Mutational analysis of a minibinder against a Eubacteriales transcriptional repressor

A glycine in a helix is the most distinctive residue of the binding site on this transcriptional repressor from Eubacteriales. Having no side chain, it leaves the backbone exposed among neighboring serine, leucine, tyrosine and arginine residues. All structures here are computer models, and the effects on binding are estimated from them without experimental testing.

Target sequence: MNRTTMSVPSAASPKANSDRSKPVLPGKYSRQRELVYRAVMESSEHPTAEAVYQKVRCDCPDISLGTVYRNLGRLAECGAIRKIGVPEGSDHFDGTLREHYHLFCTSCGCVCDVDLPELEGLQQVVEQRTGFAVTGHDLILRGLCEDCRKKSEKENAQ

Starting sequence of the 63-residue binder: QSREEREFDALMRRLERRFKKAKKDPKALREFIRALKEYARTVKNEEFKKYAYAMIKLAKRYQ

In silico complex, binder last:
Amino acid sequence: MNRTTMSVPSAASPKANSDRSKPVLPGKYSRQRELVYRAVMESSEHPTAEAVYQKVRCDCPDISLGTVYRNLGRLAECGAIRKIGVPEGSDHFDGTLREHYHLFCTSCGCVCDVDLPELEGLQQVVEQRTGFAVTGHDLILRGLCEDCRKKSEKENAQ
Amino acid sequence: QSREEREFDALMRRLERRFKKAKKDPKALREFIRALKEYARTVKNEEFKKYAYAMIKLAKRYQ
Repeated sequence: MNRTTMSVPSAASPKANSDRSKPVLPGKYSRQRELVYRAVMESSEHPTAEAVYQKVRCDCPDISLGTVYRNLGRLAECGAIRKIGVPEGSDHFDGTLREHYHLFCTSCGCVCDVDLPELEGLQQVVEQRTGFAVTGHDLILRGLCEDCRKKSEKENAQ
Repeated sequence: QSREEREFDALMRRLERRFKKAKKDPKALREFIRALKEYARTVKNEEFKKYAYAMIKLAKRYQ
């Protein structure tokens, strides 16, 4: 499996390096898989498989939902994208591979990014305390997005 | 490819074939949706269930 694991810069990450926009996708070249990949990478949000499907149909009207799901699964398995498992509803997909975390709104279902640099040492602390060889972790925080929180506060004030 | 992944892939391909045929006939489409709803309510595997609901939503757009 070839992946865009470009060397992590030690100091100032050279964001100018756009190699993340063209990782080696799994298997033989597939126009459908490339379209699925681009739909995730070009999204400013964390699309669901259905959102990816609707986007890809603009260029490939005959694509099936199953084909989109299969390609998303293979892209996630090879590390080209990340799958965000949500508590309820459809899973979301994320083209950002650097470590970051997600917030899930239990009212409207939106998924937002958050950087938590305070957690960068988490795995090391756990290893030091337990001797466990930590190979990763997942974190999604549940709550109410700002809009839903304000609606809830308005309702309670009435 | 794990056994579960092969089963999921097989499910997706079977539903794709049935949906493609069902799109051609409103009665067949209604029957496809009904059967798929029953499957989604009873299947234990969460990923299969989520896919079934996504397919139901897609199929309803053709009614």

In the starting model, M12 on binder helix 1 and Y51 on helix 3 both cover this glycine, target G66. Binder D9 and E16 form salt bridges with target R70, while binder E47, K50 and K57 pair with target K83, D91 and E50, respectively. Each mutant is made from, and compared with, the best design so far.

Y to F at position 51 is computed to be unfavorable. The tyrosine rests against target L65, G66 and Y69, whereas the mutant cannot be placed on the target with confidence. Only a hydroxyl is removed, and the starting contacts do not explain why it matters.

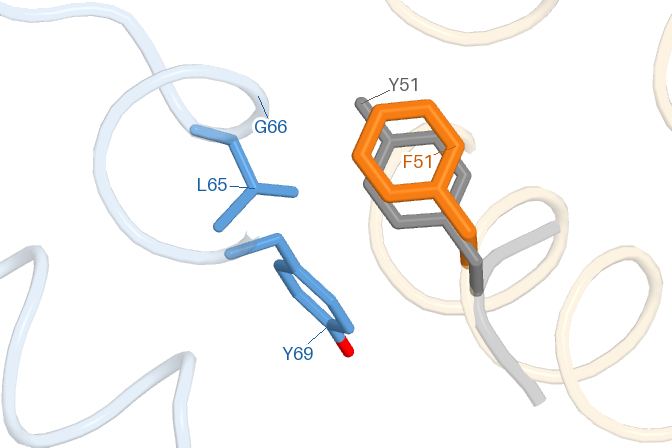
Y to F at position 51 is shown beside target L65, G66 and Y69, with the old side chain gray, the new one orange and target residues blue. Throughout, dashed lines are the polar contacts of just the one model drawn; the discussion ignores those that don't recur across predictions.

E to L at position 16, in helix 1, is computed to be strongly unfavorable. The glutamate hydrogen bonds to target S64 and pairs with target R70. Leucine can do neither, which may be why no reliable binding arrangement emerges.

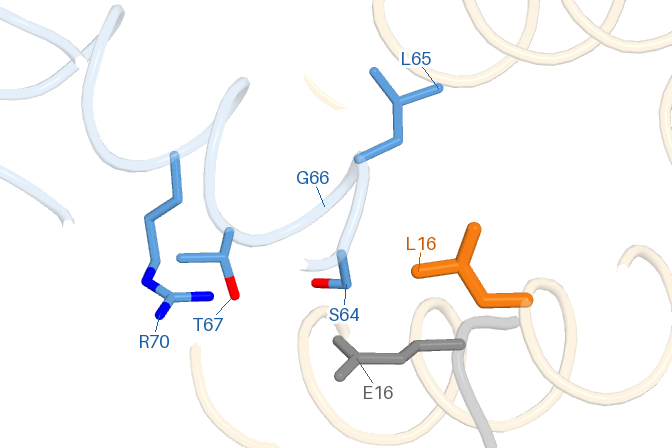
E to L at position 16 is shown with target S64, L65, G66, T67 and R70.

Combining R to D at position 13 with Y to N at position 51 gives a strongly unfavorable computed effect. The helix 1 mutation removes a positive charge near target R70, in principle easing repulsion, while the other takes the ring away from target L65, G66 and Y69. The mutant's placement is uncertain. Loss of the ring is a plausible cause, but the mutations are not separated.

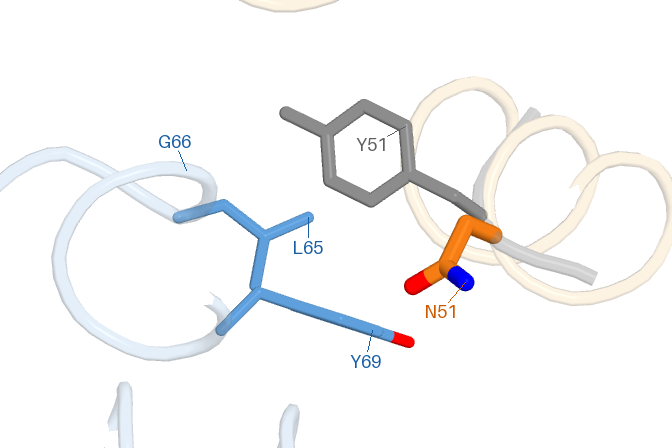
Y to N at position 51 is overlaid on the earlier design's pose beside target L65, G66 and Y69.

Q to I at position 1 is computed to be about neutral and is not kept. The glutamine, in the binder's terminal loop, has no consistent partner, and isoleucine only grazes target R74.

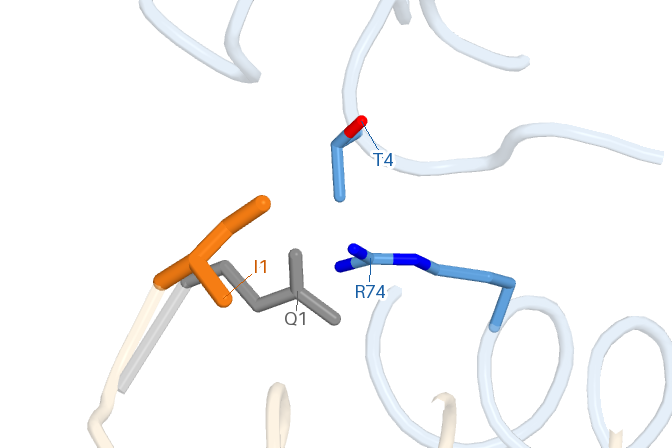
Q to I at position 1 appears near target T4 and R74, with the old binder overlaid on the new pose.

For E to S at position 16 with Y to F at position 51, the computed result is strongly unfavorable. Serine is short and uncharged, so it cannot reproduce the salt bridge to target R70 and may not reach target S64. No dependable complex is obtained. The penalty exceeds that of F51 alone, suggesting that the starting design relies on its E16.

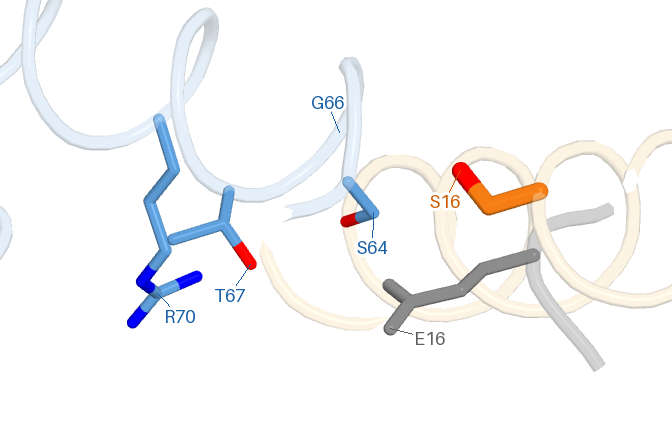
E to S at position 16 is drawn with target S64, G66, T67 and R70.

F to V at position 8, in helix 1, is computed to be unfavorable. The phenylalanine only brushes target Y69, yet the mutant has no well-defined placement. So slight a contact hardly explains the result, although valine's smaller size and weaker preference for helices could contribute.

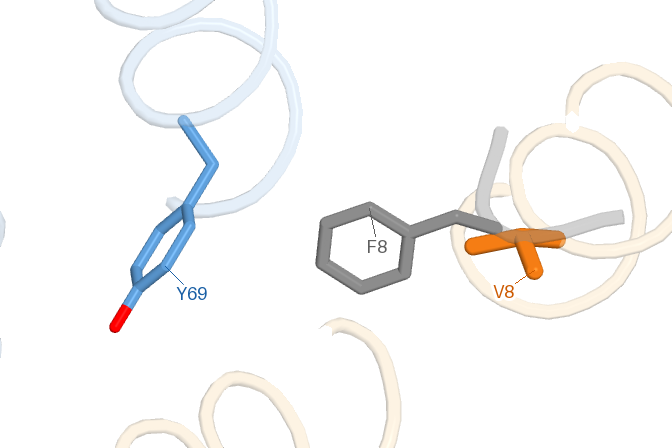
F to V at position 8 is shown next to target Y69.

With Y to H at position 51, the computed effect is strongly unfavorable. Histidine offers a smaller, more polar ring to the surface formed by target L65, G66 and Y69, and the binder's position becomes uncertain. As with asparagine, the result suggests that this patch prefers a larger hydrophobic face.

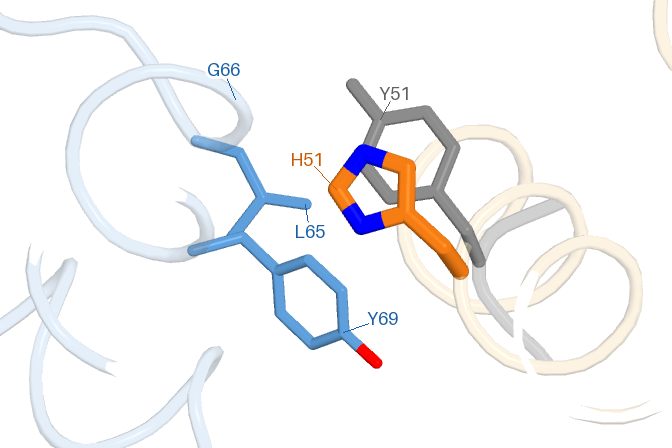
Y to H at position 51 is shown against target L65, G66 and Y69.

M to D at position 12 together with Y to F at position 51 is computed to be favorable, and this mutant becomes the best design so far. Methionine lies across target G66, Y69 and R70, whereas aspartate hydrogen bonds to target S64 and the exposed backbone of G66. Binder F51 keeps the tyrosine's neighbors. The binder also shifts: its F8 settles against target G66, Y69 and R70, its R13 is no longer close to target R70, and its E16 loses the bonds to target S64 and R70. Because F51 alone is unfavorable, D12 appears to make the difference in this background, perhaps by anchoring helix 1. Whether F51 now improves on tyrosine is unknown.

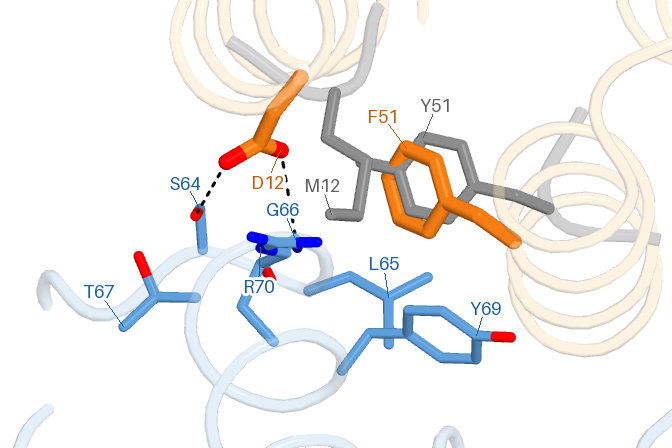
M to D at position 12 and Y to F at position 51 are shown with target S64, L65, G66, T67, Y69 and R70.

Pairing E to R at position 31 with M to F at position 55 is computed to be favorable, and both are carried forward. Position 31, in helix 2, has no lasting target contact with either residue. Position 55, in helix 3, meets target L65 before and after, and a rigid ring may fit that leucine more snugly, although neither mutation is tested alone.

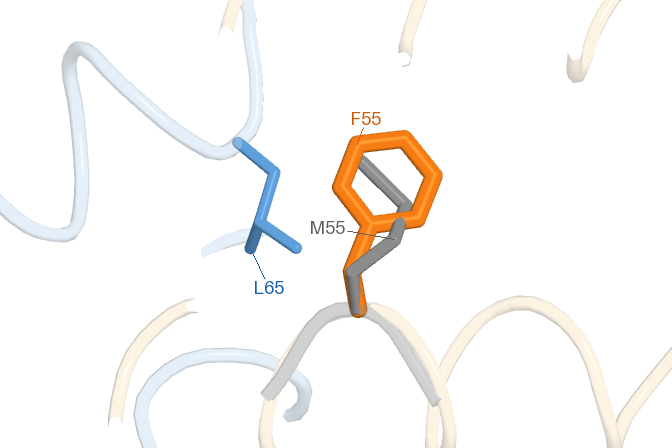
M to F at position 55 is shown beside target L65.

R to E at position 14 with F to M at position 55 has an unfavorable computed effect. Position 14, in helix 1, stays out of the interface, and the restored methionine still touches target L65. This fits a preference for phenylalanine at 55, but the charge reversal could also be responsible.

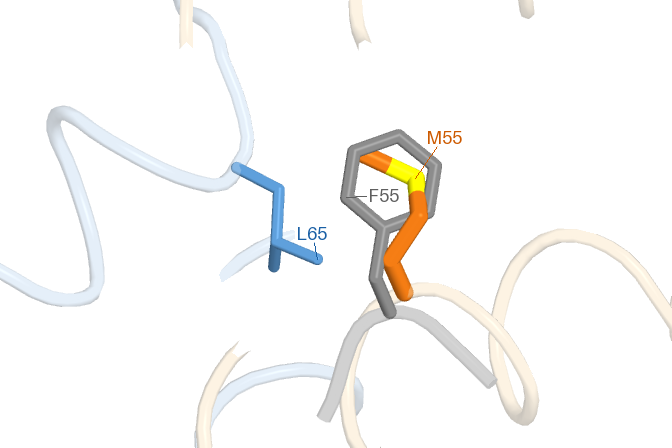
F to M at position 55 is drawn with target L65.

D to E at position 12 is computed to make little difference, so aspartate stays. Glutamate preserves the hydrogen bonds to target S64 and the G66 backbone, suggesting that either carboxylate can serve. Elsewhere, binder E47 and R61 gain contacts with target Y69 and Q54, respectively, while binder L58 loses touch with target E50.

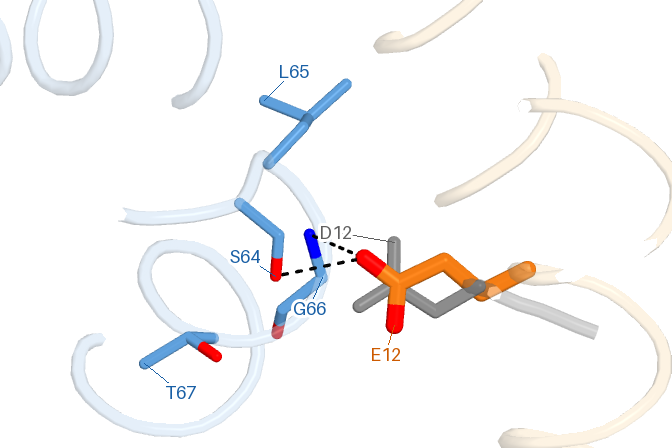
D to E at position 12 is shown with target S64, L65, G66 and T67.

The mutant carrying D to T at position 9 and F to W at position 51 is computed to be strongly unfavorable. Threonine reduces a salt bridge with target R70 to a glancing contact. Tryptophan still meets target G66 and Y69 but loses L65, and may be too bulky. Binder F8 also separates from target Y69, and binder K50 loses its hydrogen bond to the target G89 backbone. Either mutation could drive the disruption.

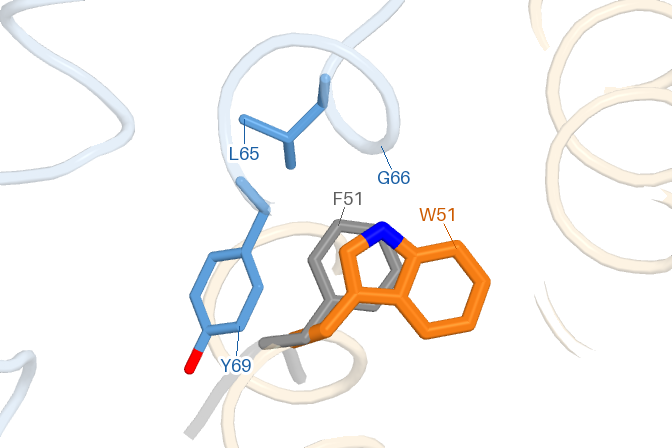
F to W at position 51 is shown beside target L65, G66 and Y69.

K to D at position 57, in helix 3, is computed to be favorable and joins the best design so far. Both side chains lie against target E50, but aspartate adds a hydrogen bond to target S90, and binder R61 gains contact with target Q54. These gains apparently outweigh any cost of placing an acid beside a glutamate.

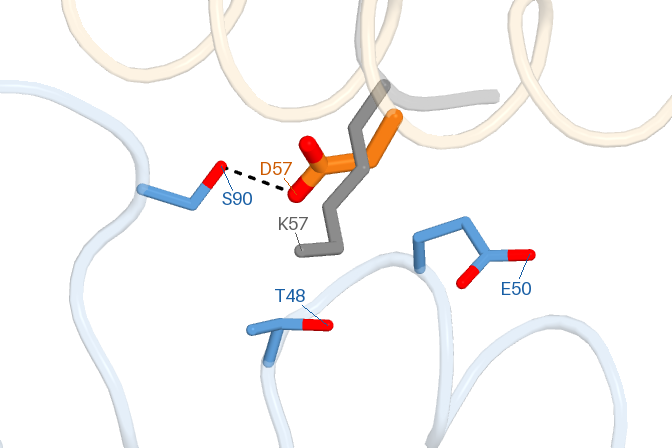
K to D at position 57 is shown among target T48, E50 and S90.

For K to Q at position 50 with D to E at position 57, the computed outcome is unfavorable. The helix 3 lysine forms a salt bridge with target D91 and hydrogen bonds to the backbone of target V86 and G89. Glutamine trades all of these for contact with target Y69. Binder E57 hydrogen bonds to target T48 and S90 but brings its charge close to target E50. Both the lost loop contacts and the repulsion may contribute.

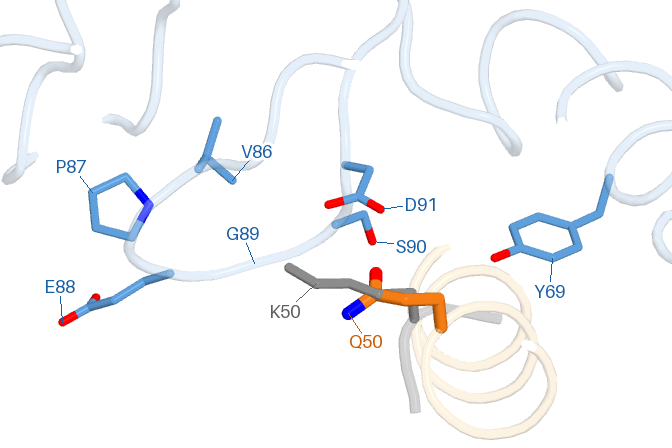
K to Q at position 50 is shown with target Y69 and the stretch from V86 to D91.

E to Q at position 16 with R to E at position 31 is computed to be roughly neutral, and neither is retained. Position 16 only skims target S64 with either residue, position 31 remains without a partner, and binder E5 loses a salt bridge to target R74. The charge at 16 seems dispensable since the binder shifted. The result also hints that F55, more than R31, underlies their joint gain.

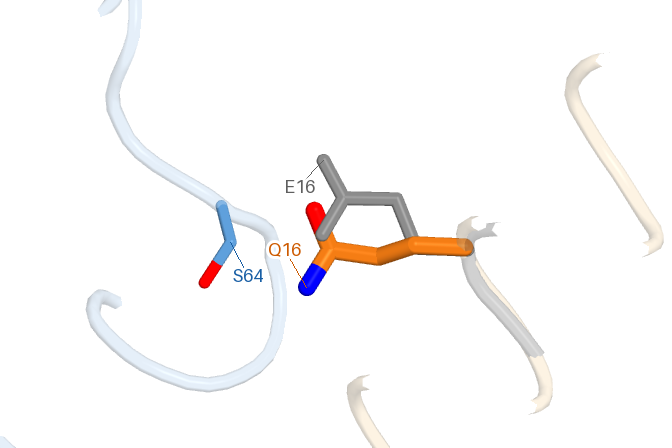
E to Q at position 16 appears beside target S64, with the old binder overlaid on the new pose.

Introducing F to R at position 8 and D to E at position 12 is computed to be unfavorable. Arginine gives up the ring's packing against target G66, Y69 and R70, keeping only marginal contact with the last. Binder E12 pairs with target R70 instead of bonding to S64 and G66. Since E12 is neutral in an earlier background, loss of the ring is the likelier cause.

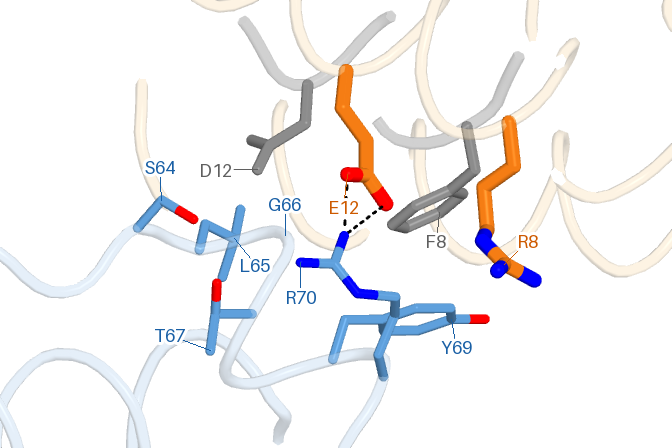
F to R at position 8 and D to E at position 12 are shown with target S64, L65, G66, T67, Y69 and R70.

D to F at position 12 plus D to E at position 57 yields an unfavorable computed result. Phenylalanine covers target S64, L65 and G66 but cannot replace the aspartate's hydrogen bonds. Binder E57 again approaches the like charge of target E50, and binder Y53 loses a backbone hydrogen bond with target S90. The cost cannot be assigned to one mutation.

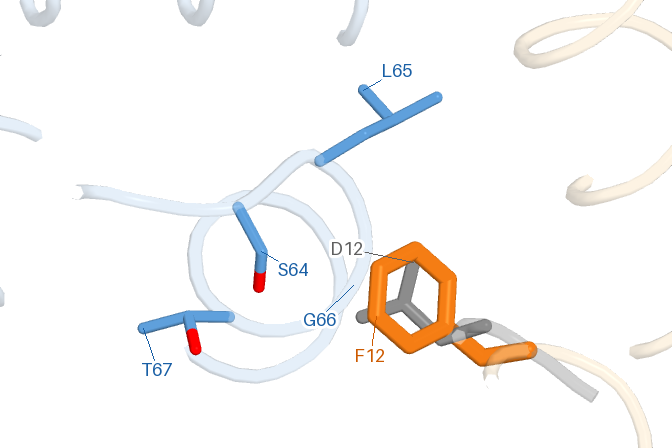
D to F at position 12 is drawn with target S64, L65, G66 and T67.

F to Y at position 8 with L to T at position 58 is computed to be unfavorable. The tyrosine hydrogen bonds to the target G66 backbone while binder D12 loses its bonds to target S64 and G66, suggesting competition for the same spot. In helix 3, the smaller threonine keeps the leucine's contact with target Y53 but not with target L65, which may add to the penalty.

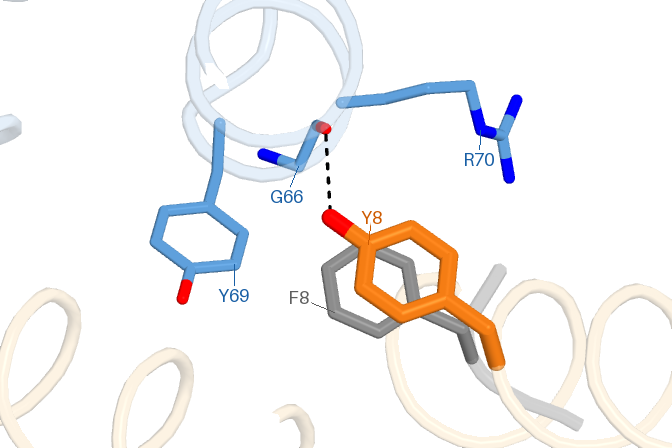
F to Y at position 8 is shown beside target G66, Y69 and R70.

The best design overall carries M to D at position 12, E to R at position 31, Y to F at position 51, M to F at position 55 and K to D at position 57. It is computed to be far more favorable than the starting design, and its interface is predicted with confidence.

Final sequence: QSREEREFDALDRRLERRFKKAKKDPKALRRFIRALKEYARTVKNEEFKKFAYAFIDLAKRYQ

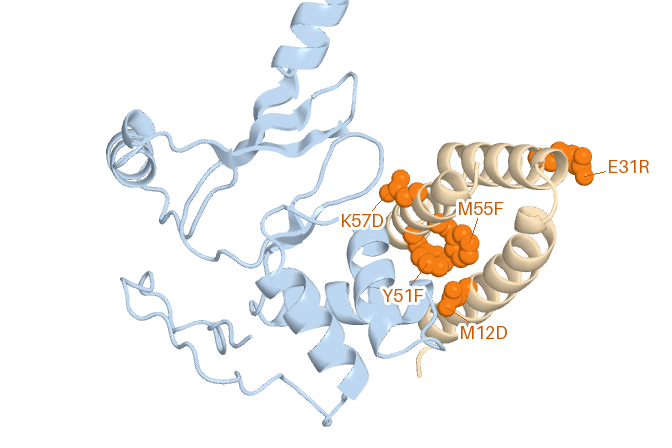
The whole final complex shows the target in pale blue and the binder in pale orange, with side chains that differ from the start as orange spheres.

Against this target, the predictions favor a carboxylate at binder position 12, bonded to target S64 and the G66 backbone, with hydrophobic side chains around it. Phenylalanines at 8 and 51 cover target G66 and Y69, while binder F51, F55 and L58 gather around target L65. Along helix 3, the models favor a lysine at 50 reaching target D91 and the nearby loop backbone, and a short aspartate at 57 bonded to target S90. Salt bridges from binder E5 and R61 to target R74 and E50 complete the interface, though neither position is varied.

The predictions argue against small polar residues or tryptophan at 51, valine, arginine or tyrosine at 8, a nonpolar residue at 12, glutamine at 50, threonine at 58 and a longer acid at 57 that nears the charge of target E50. Many of these preferences rest on paired mutations, and they can depend on how the binder sits: its E16 appears important in the starting arrangement but seems to matter little after the shift.